Client: My target is a death-on-curing family toxin from an Actinomycetes type II toxin-antitoxin system: MSSAAVIYLDASLIVEITTLTLRQNEQDDAVVRDYGLLESAAHRPRSSSFGVEHYPGLFDKAAALMQSLARNHVFVDGNKRAAWNCTATFLEVNGAPLIEPVDQDRAEAFVLDVATGSLGDIEDIATALRTFHAAG

My starting binder is a nanobody: EVQLVESGGGVVQPGGSLRLSCAASGFTFSSYMMSWVRQAPGKGPEWVSSILNSLGIKMYADSVKGRFTISRDNSKNTLYLQMNSLRPEDTALYYCAKDVFEGQPFDRSSQGTLVTVSS

Computed backbone of the complex, before any changes:
């Protein structure tokens, strides 16, 4: 049943997730390098033109969020890890959590591919994310 | 069979505190987001708080932010809600839910625990 509205992460939650991520490695709180890019990343999954969503599927939305955070240097540090953890959080609150335990080598390679642009198509990123959800 | 049993409700004065518990069984507790939902007399269900599996992220409705704290003990399969600075408008039946978040349909499967905030 897909009647429930999608829950989106706002900018403040993205910063909180990033801070928690950095603290796992005993680093200081997240430092936002560009607040405009932070707001843009937060908004991108729900973006639309003339009432038509740019990312209509849940995993398309997750891919858009991940790509923005992994590539756009929103934070001074921790952008790739923030991209992974924010995407995992977004999927979890929307009923499609990533399967645990995650194959860490595979996840790291995937996030690097997104960050470098080697995996740049939203559809391809979304397809990869589905494999982390369905890997069982 | 998923089973959720709430406890810890009672009658308190405004400004008081209560700690609610939710004992869970019939599923792998540590693998799921858990939530508190409340229903005041004559009103529909209102999402209160969730604690995510991911990073242990805690999320709150604006009406309770800064006053309520959600937590979990995965070794005891128990979810908690610490409620401080209680107000009369917090009066409601409180129940826990597996995999339910703000804006999602909710069918209560437990009796809940009643919180009454009254002079």
């Amino acid at each position: 049943m897909s009647s429930a509205a999608v829950i989106y992460l706002d900018a403040s939650l993205i910063v909180e997730i990033t801070t928690l991520t950095l603290r796992q490695n005993e680093q200081d709180d997240a430092v936002v390098r560009d607040y405009g890019l932070l707001e843009s990343a937060a908004h991108r999954p729900r973006s639309s033109s003339f009432g038509v969503e740019h990312y209509p599927g849940l995993f398309d939305k997750a891919a858009a969020l991940m790509q923005s955070l992994a590539r756009n240097h929103v934070f001074v540090d921790g952008n790739k890890r923030a991209a992974w953890n924010c995407t995992a959080t977004f999927l979890e609150v929307n009923g499609a959590p990533l399967i645990e335990p995650v194959d860490q080598d595979r996840a790291e390679a995937f996030v690097l591919d997104v960050a470098t642009g080697s995996l740049g198509d939203i559809e391809d990123i979304a397809t990869a994310l589905r494999t982390f959800h369905a890997a069982g | 069979e998923v089973q959720l049993v709430e406890s810890g409700g009672g009658v308190v004065q405004p400004g008081g505190s209560l700690r609610l518990s939710c004992a869970a069984s019939g599923f792998t507790f540590s693998s799921y987001m858990m939530s508190w939902v409340r229903q005041a007399p004559g009103k529909g269900p209102e999402w209160v708080s969730s604690i995510l599996n991911s990073l242990g992220i805690k999320m709150y409705a604006d009406s309770v932010k800064g006053r309520f704290t959600i937590s979990r003990d995965n070794s005891k399969n128990t979810l908690y809600l610490q409620m401080n600075s209680l107000r009369p408008e917090d009066t409601a039946l409180y129940y826990c839910a597996k995999d339910v978040f703000e804006g999602q349909p909710f069918d209560r499967s437990s009796q809940g625990t009643l919180v009454t905030v009254s002079s």

Where does it sit?

Consultant: Across target helices and neighbouring loops. Binder M33, L52 and F101 gather around target V93, while binder N53 and S54 make backbone hydrogen bonds to target E92. Numbering is sequential along each chain, with no antibody scheme. All structures and binding effects here come from computation rather than measurement.

Client: Binder L52 rests against target T89, E92 and V93. Is my colleague right that L52→Y binds more poorly?

Consultant: Yes, it is predicted to bind far more poorly. No reliable pose emerges, so I can only infer that the ring crowds this spot.

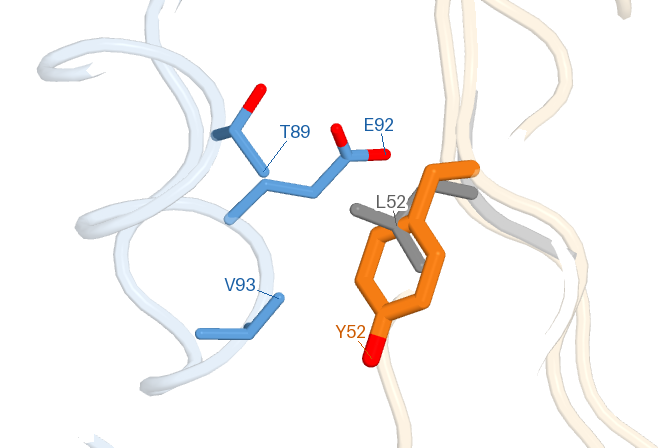
L52→Y beside target T89, E92 and V93, with the old side chain gray, the new one orange and target residues blue. These views use one predicted model apiece and draw its polar contacts as dashes; the text counts only contacts that most of the models share.

Client: Does L52→W, at the same spot, make the association less stable?

Consultant: Yes, much less stable in the model, again without a dependable pose. Both aromatics probably exceed the space that leucine fills.

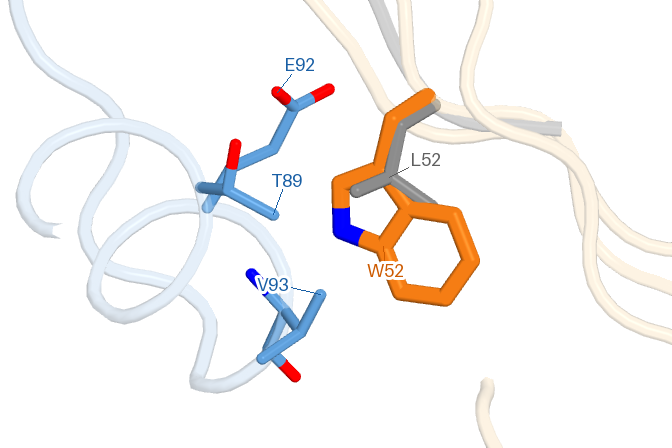
L52→W with target T89, E92 and V93.

Client: Binder E102 only grazes target I7. Is E102→K worth synthesizing for tighter binding?

Consultant: Likely so: predicted binding improves, making this the parent for further variants. The lysine has no lasting contact, but binder S30 and S31 gain hydrogen bonds to target E100, and binder Y32 meets target P97. Some contacts with target I17 and V93 lapse. The benefit seems indirect.

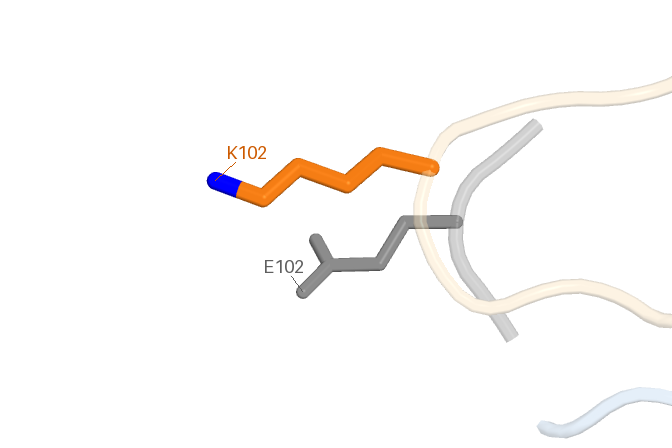
E102→K, with no target residue near enough to draw.

Client: Binder D99 lies against target G95. Frankly, is D99→Y bad news?

Consultant: Yes, predicted binding suffers. Tyrosine merely brushes target E92, V93 and P97, and the bonds from binder S30 and S31 to target E100 disappear. The ring may fit poorly against this loop.

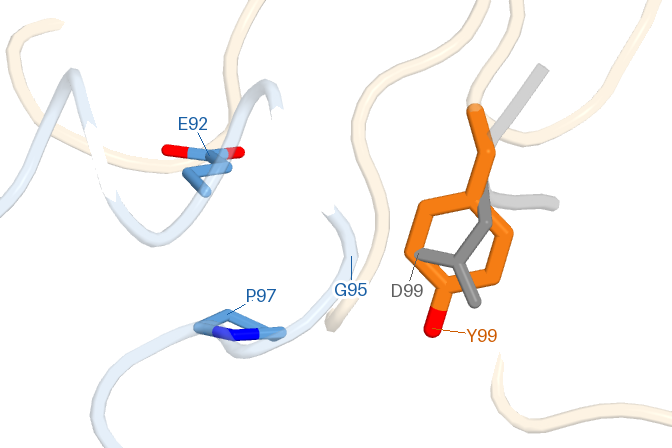
D99→Y with target E92, G95 and P97.

Client: Binder T28 just reaches target E100. How is binding affected by T28→Y?

Consultant: Negatively, in the prediction. Tyrosine finds no stable partner, and binder residues 30 to 32 lose contacts with target E100 and P97. Its bulk may unsettle that binder loop.

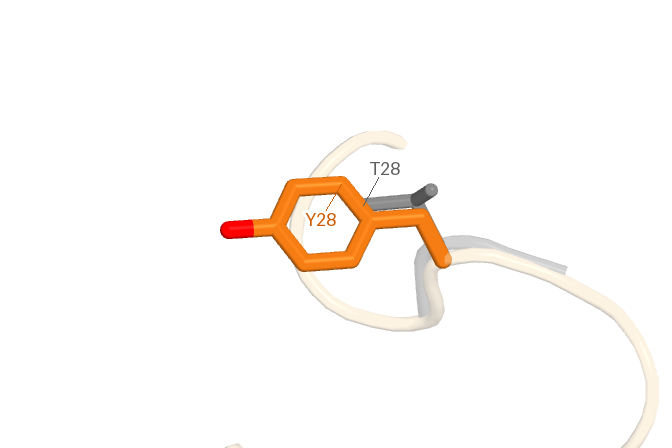
T28→Y, with the old binder overlaid on the new pose and no target residue close enough to draw.

Client: Binder N53 hydrogen-bonds to target E100 and, through its backbone, to target E92. Would N53→E be bad news?

Consultant: Yes, predicted binding falls sharply. The pose shifts, and glutamate hardly reaches either partner. Repulsion from those two acidic residues is a plausible cause.

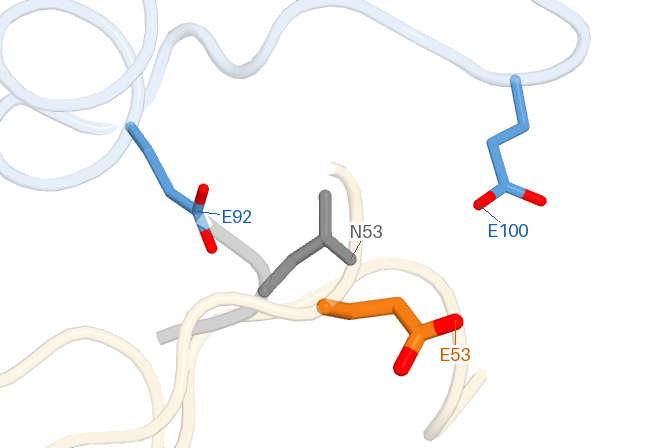
N53→E with target E92 and E100.

Client: Binder M33 nestles against target E92 and V93, with a backbone bond to the former. My colleague expects weaker binding from M33→I. Do you agree?

Consultant: Yes, the prediction is far weaker, with no trustworthy pose. Isoleucine branches near the backbone and may not fit where flexible methionine does.

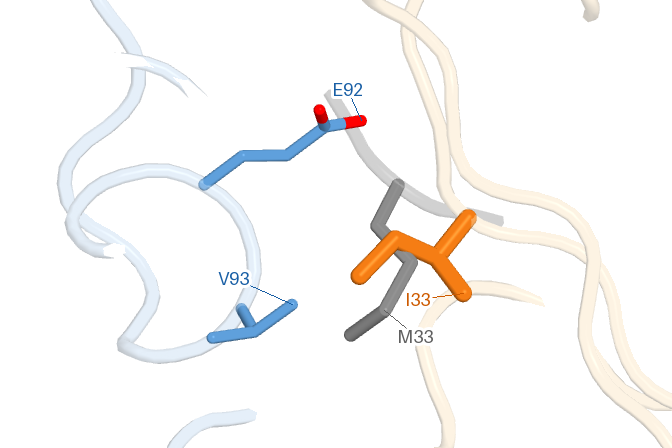
M33→I with target E92 and V93.

Client: Back at binder N53, with its bonds to target E92 and E100, does N53→Y destabilize the association?

Consultant: Yes, greatly, in the model, and no convincing pose remains. Tyrosine is uncharged, so repulsion cannot explain both results here. Asparagine's compact, hydrogen-bonding amide probably matters.

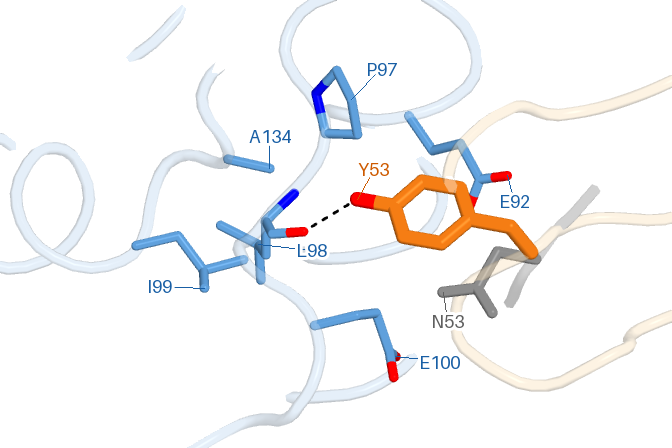
N53→Y with target E92, P97 through E100, and A134.

Client: Binder S31 touches target I99 and bonds to the backbone of target E100. Is S31→R worth making?

Consultant: No, it is expected to bind far worse. Arginine holds no steady contact, the pose moves, and binder S30 and Y32 lose their hold on target E100 and P97. It may be hard to accommodate here.

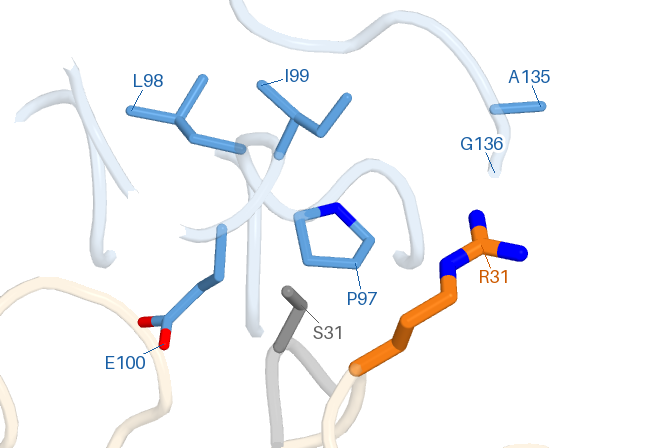
S31→R with target P97 through E100, A135 and G136.

Client: Binder Y32 leans on target P97 and I99. Plainly, does Y32→V hurt?

Consultant: Yes, computed binding drops. Valine loses both contacts and the binder shifts. It is probably too short to cover the nonpolar patch that the ring reaches.

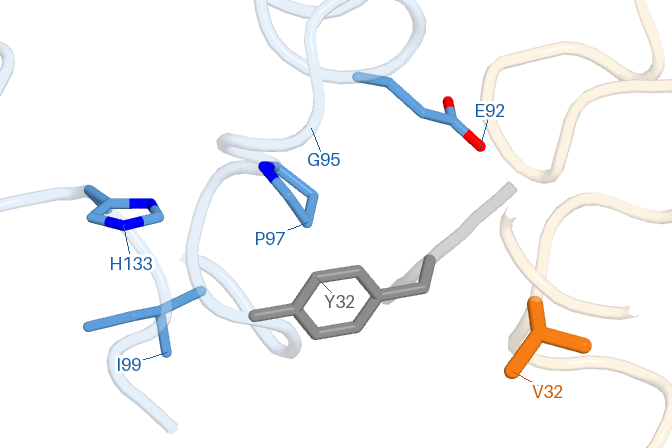
Y32→V with target E92, G95, P97, I99 and H133.

Client: Returning to binder S31, beside target I99 and E100, what does S31→K do to binding?

Consultant: Little, by prediction, and the parent stays. Lysine loses serine's contacts and the pose shifts, while binder I57 and F101 pick up target I17 and V93. That may compensate, but the contacts don't clearly explain why arginine fares so much worse.

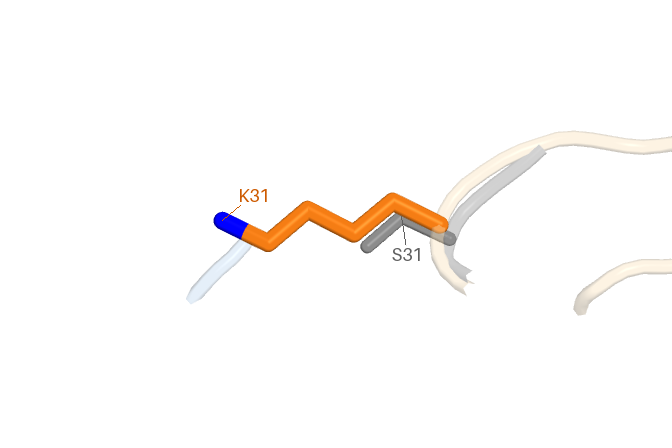
S31→K, with the old binder overlaid on the new pose and no target residue close enough to draw.

Client: Binder F101 sits against target I7. Is F101→R bad news for binding?

Consultant: Yes, the model has it weakening. In a shifted pose, arginine only skims target G95. The likely cost is the lost hydrophobic contact.

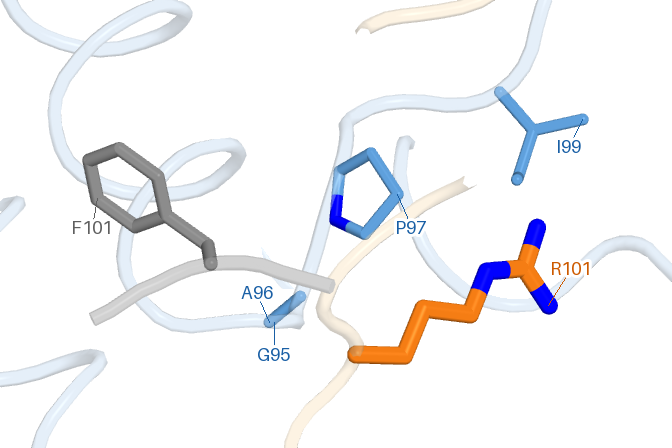
F101→R with target G95, A96, P97 and I99, the old binder overlaid on the new pose.

Client: Binder L55 contacts target I17, L20 and N85. Does L55→F bind more poorly, as my colleague thinks?

Consultant: Yes, the prediction agrees. Phenylalanine keeps those partners and adds target T21 and Q24, while binder Q104 leaves target I7. The contacts don't readily explain the decline; touching more need not mean fitting better.

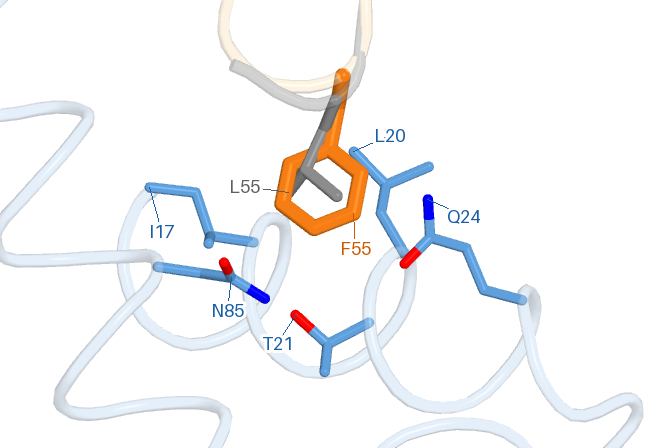
L55→F with target I17, L20, T21, Q24 and N85.

Client: Binder S54 touches and hydrogen-bonds to target T89, and its backbone bonds to target E92. Does S54→V make the association less stable?

Consultant: No, it is predicted to be more stable, and this becomes the parent. Valine keeps the backbone bond and trades target T89 for A88, suggesting that a small nonpolar group suits this helix. Binder I57 and F101 regain target I17 and V93, although binder residues 30 to 32 lose contacts with target E100 and P97.

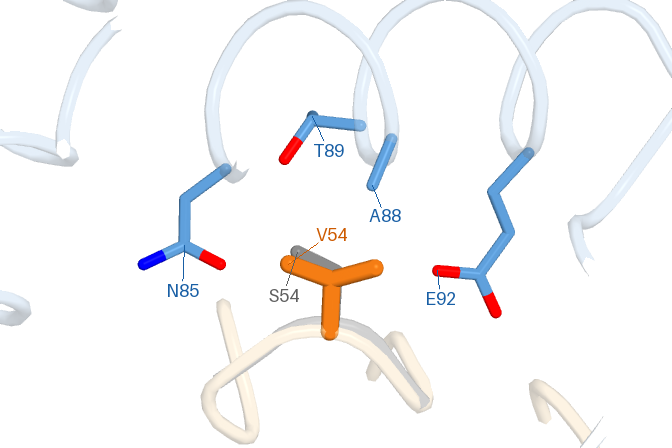
S54→V with target N85, A88, T89 and E92.

Client: Binder F101 now touches both target I7 and V93. Is F101→N worth synthesizing?

Consultant: No, expect weaker binding. Asparagine still meets target I7 and bonds to the backbone of target V93, but that apparently cannot replace a broad hydrophobic ring.

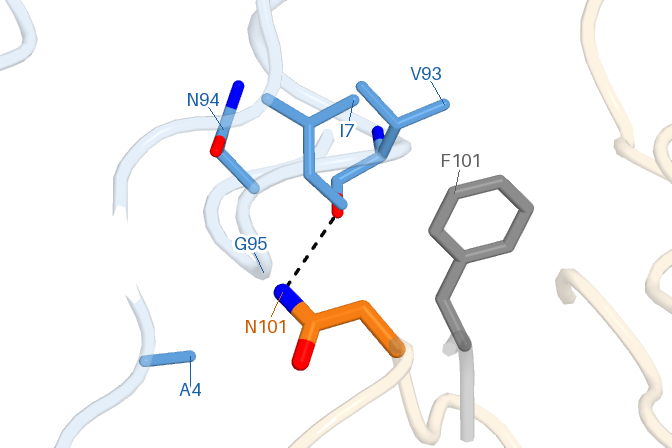
F101→N with target A4, I7, V93, N94 and G95.

Client: Binder T28 now has no steady partner, binder I57 rests on target I17, and binder K102 grazes target I7. Is T28→N/I57→L/K102→E bad news?

Consultant: No, good news: predicted binding rises, and all three are kept. The pose shifts, with binder N28 bonding to the backbone of target E100, binder L57 meeting target L20, and binder E102 making no lasting contact. Binder S31 and Y32 regain contacts along target residues 97 to 100, while binder F101 leaves target V93. Since the substitutions come together, none can take the credit alone.

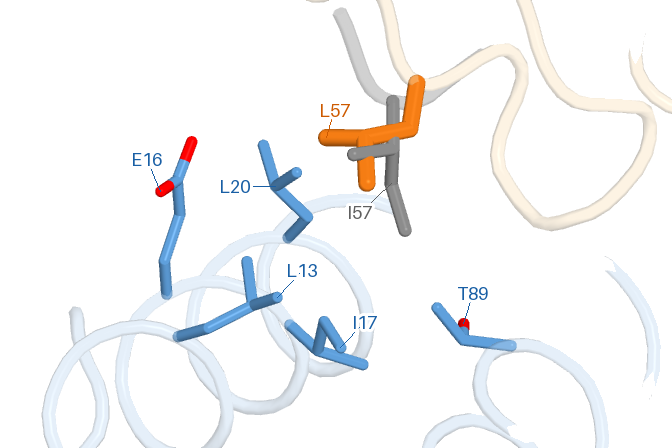
I57→L with target L13, E16, I17, L20 and T89.

Client: Which design is best overall?

Consultant: That variant, which is predicted to bind far better than the start. With position 102 back to glutamate, it carries T28→N/S54→V/I57→L: EVQLVESGGGVVQPGGSLRLSCAASGFNFSSYMMSWVRQAPGKGPEWVSSILNVLGLKMYADSVKGRFTISRDNSKNTLYLQMNSLRPEDTALYYCAKDVFEGQPFDRSSQGTLVTVSS

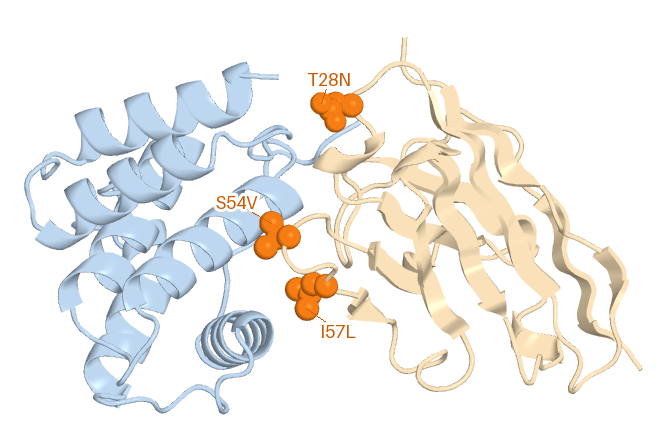
The whole final complex, target pale blue and binder pale orange, with side chains that differ from the start as orange spheres.

Client: What does this target want from a binder?

Consultant: Around target E92 and V93, the predictions favor binder M33 and L52 for nonaromatic packing and binder N53 for compact hydrogen bonding. Along the target helices, they favor valine at binder 54 and leucine over phenylalanine at 55. Rings are preferred at binder 32, against target P97 and I99, and at binder 101, against target I7. Small polar residues at binder 28 and 31 can bond to the backbone of target E100, though N28 is never tried alone and lysine is tolerated at 31.

On the binder, the predictions argue against tyrosine at 28 or 99, arginine at 31, valine at 32, isoleucine at 33, large aromatics at 52, glutamate or tyrosine at 53, and polar replacements at 101.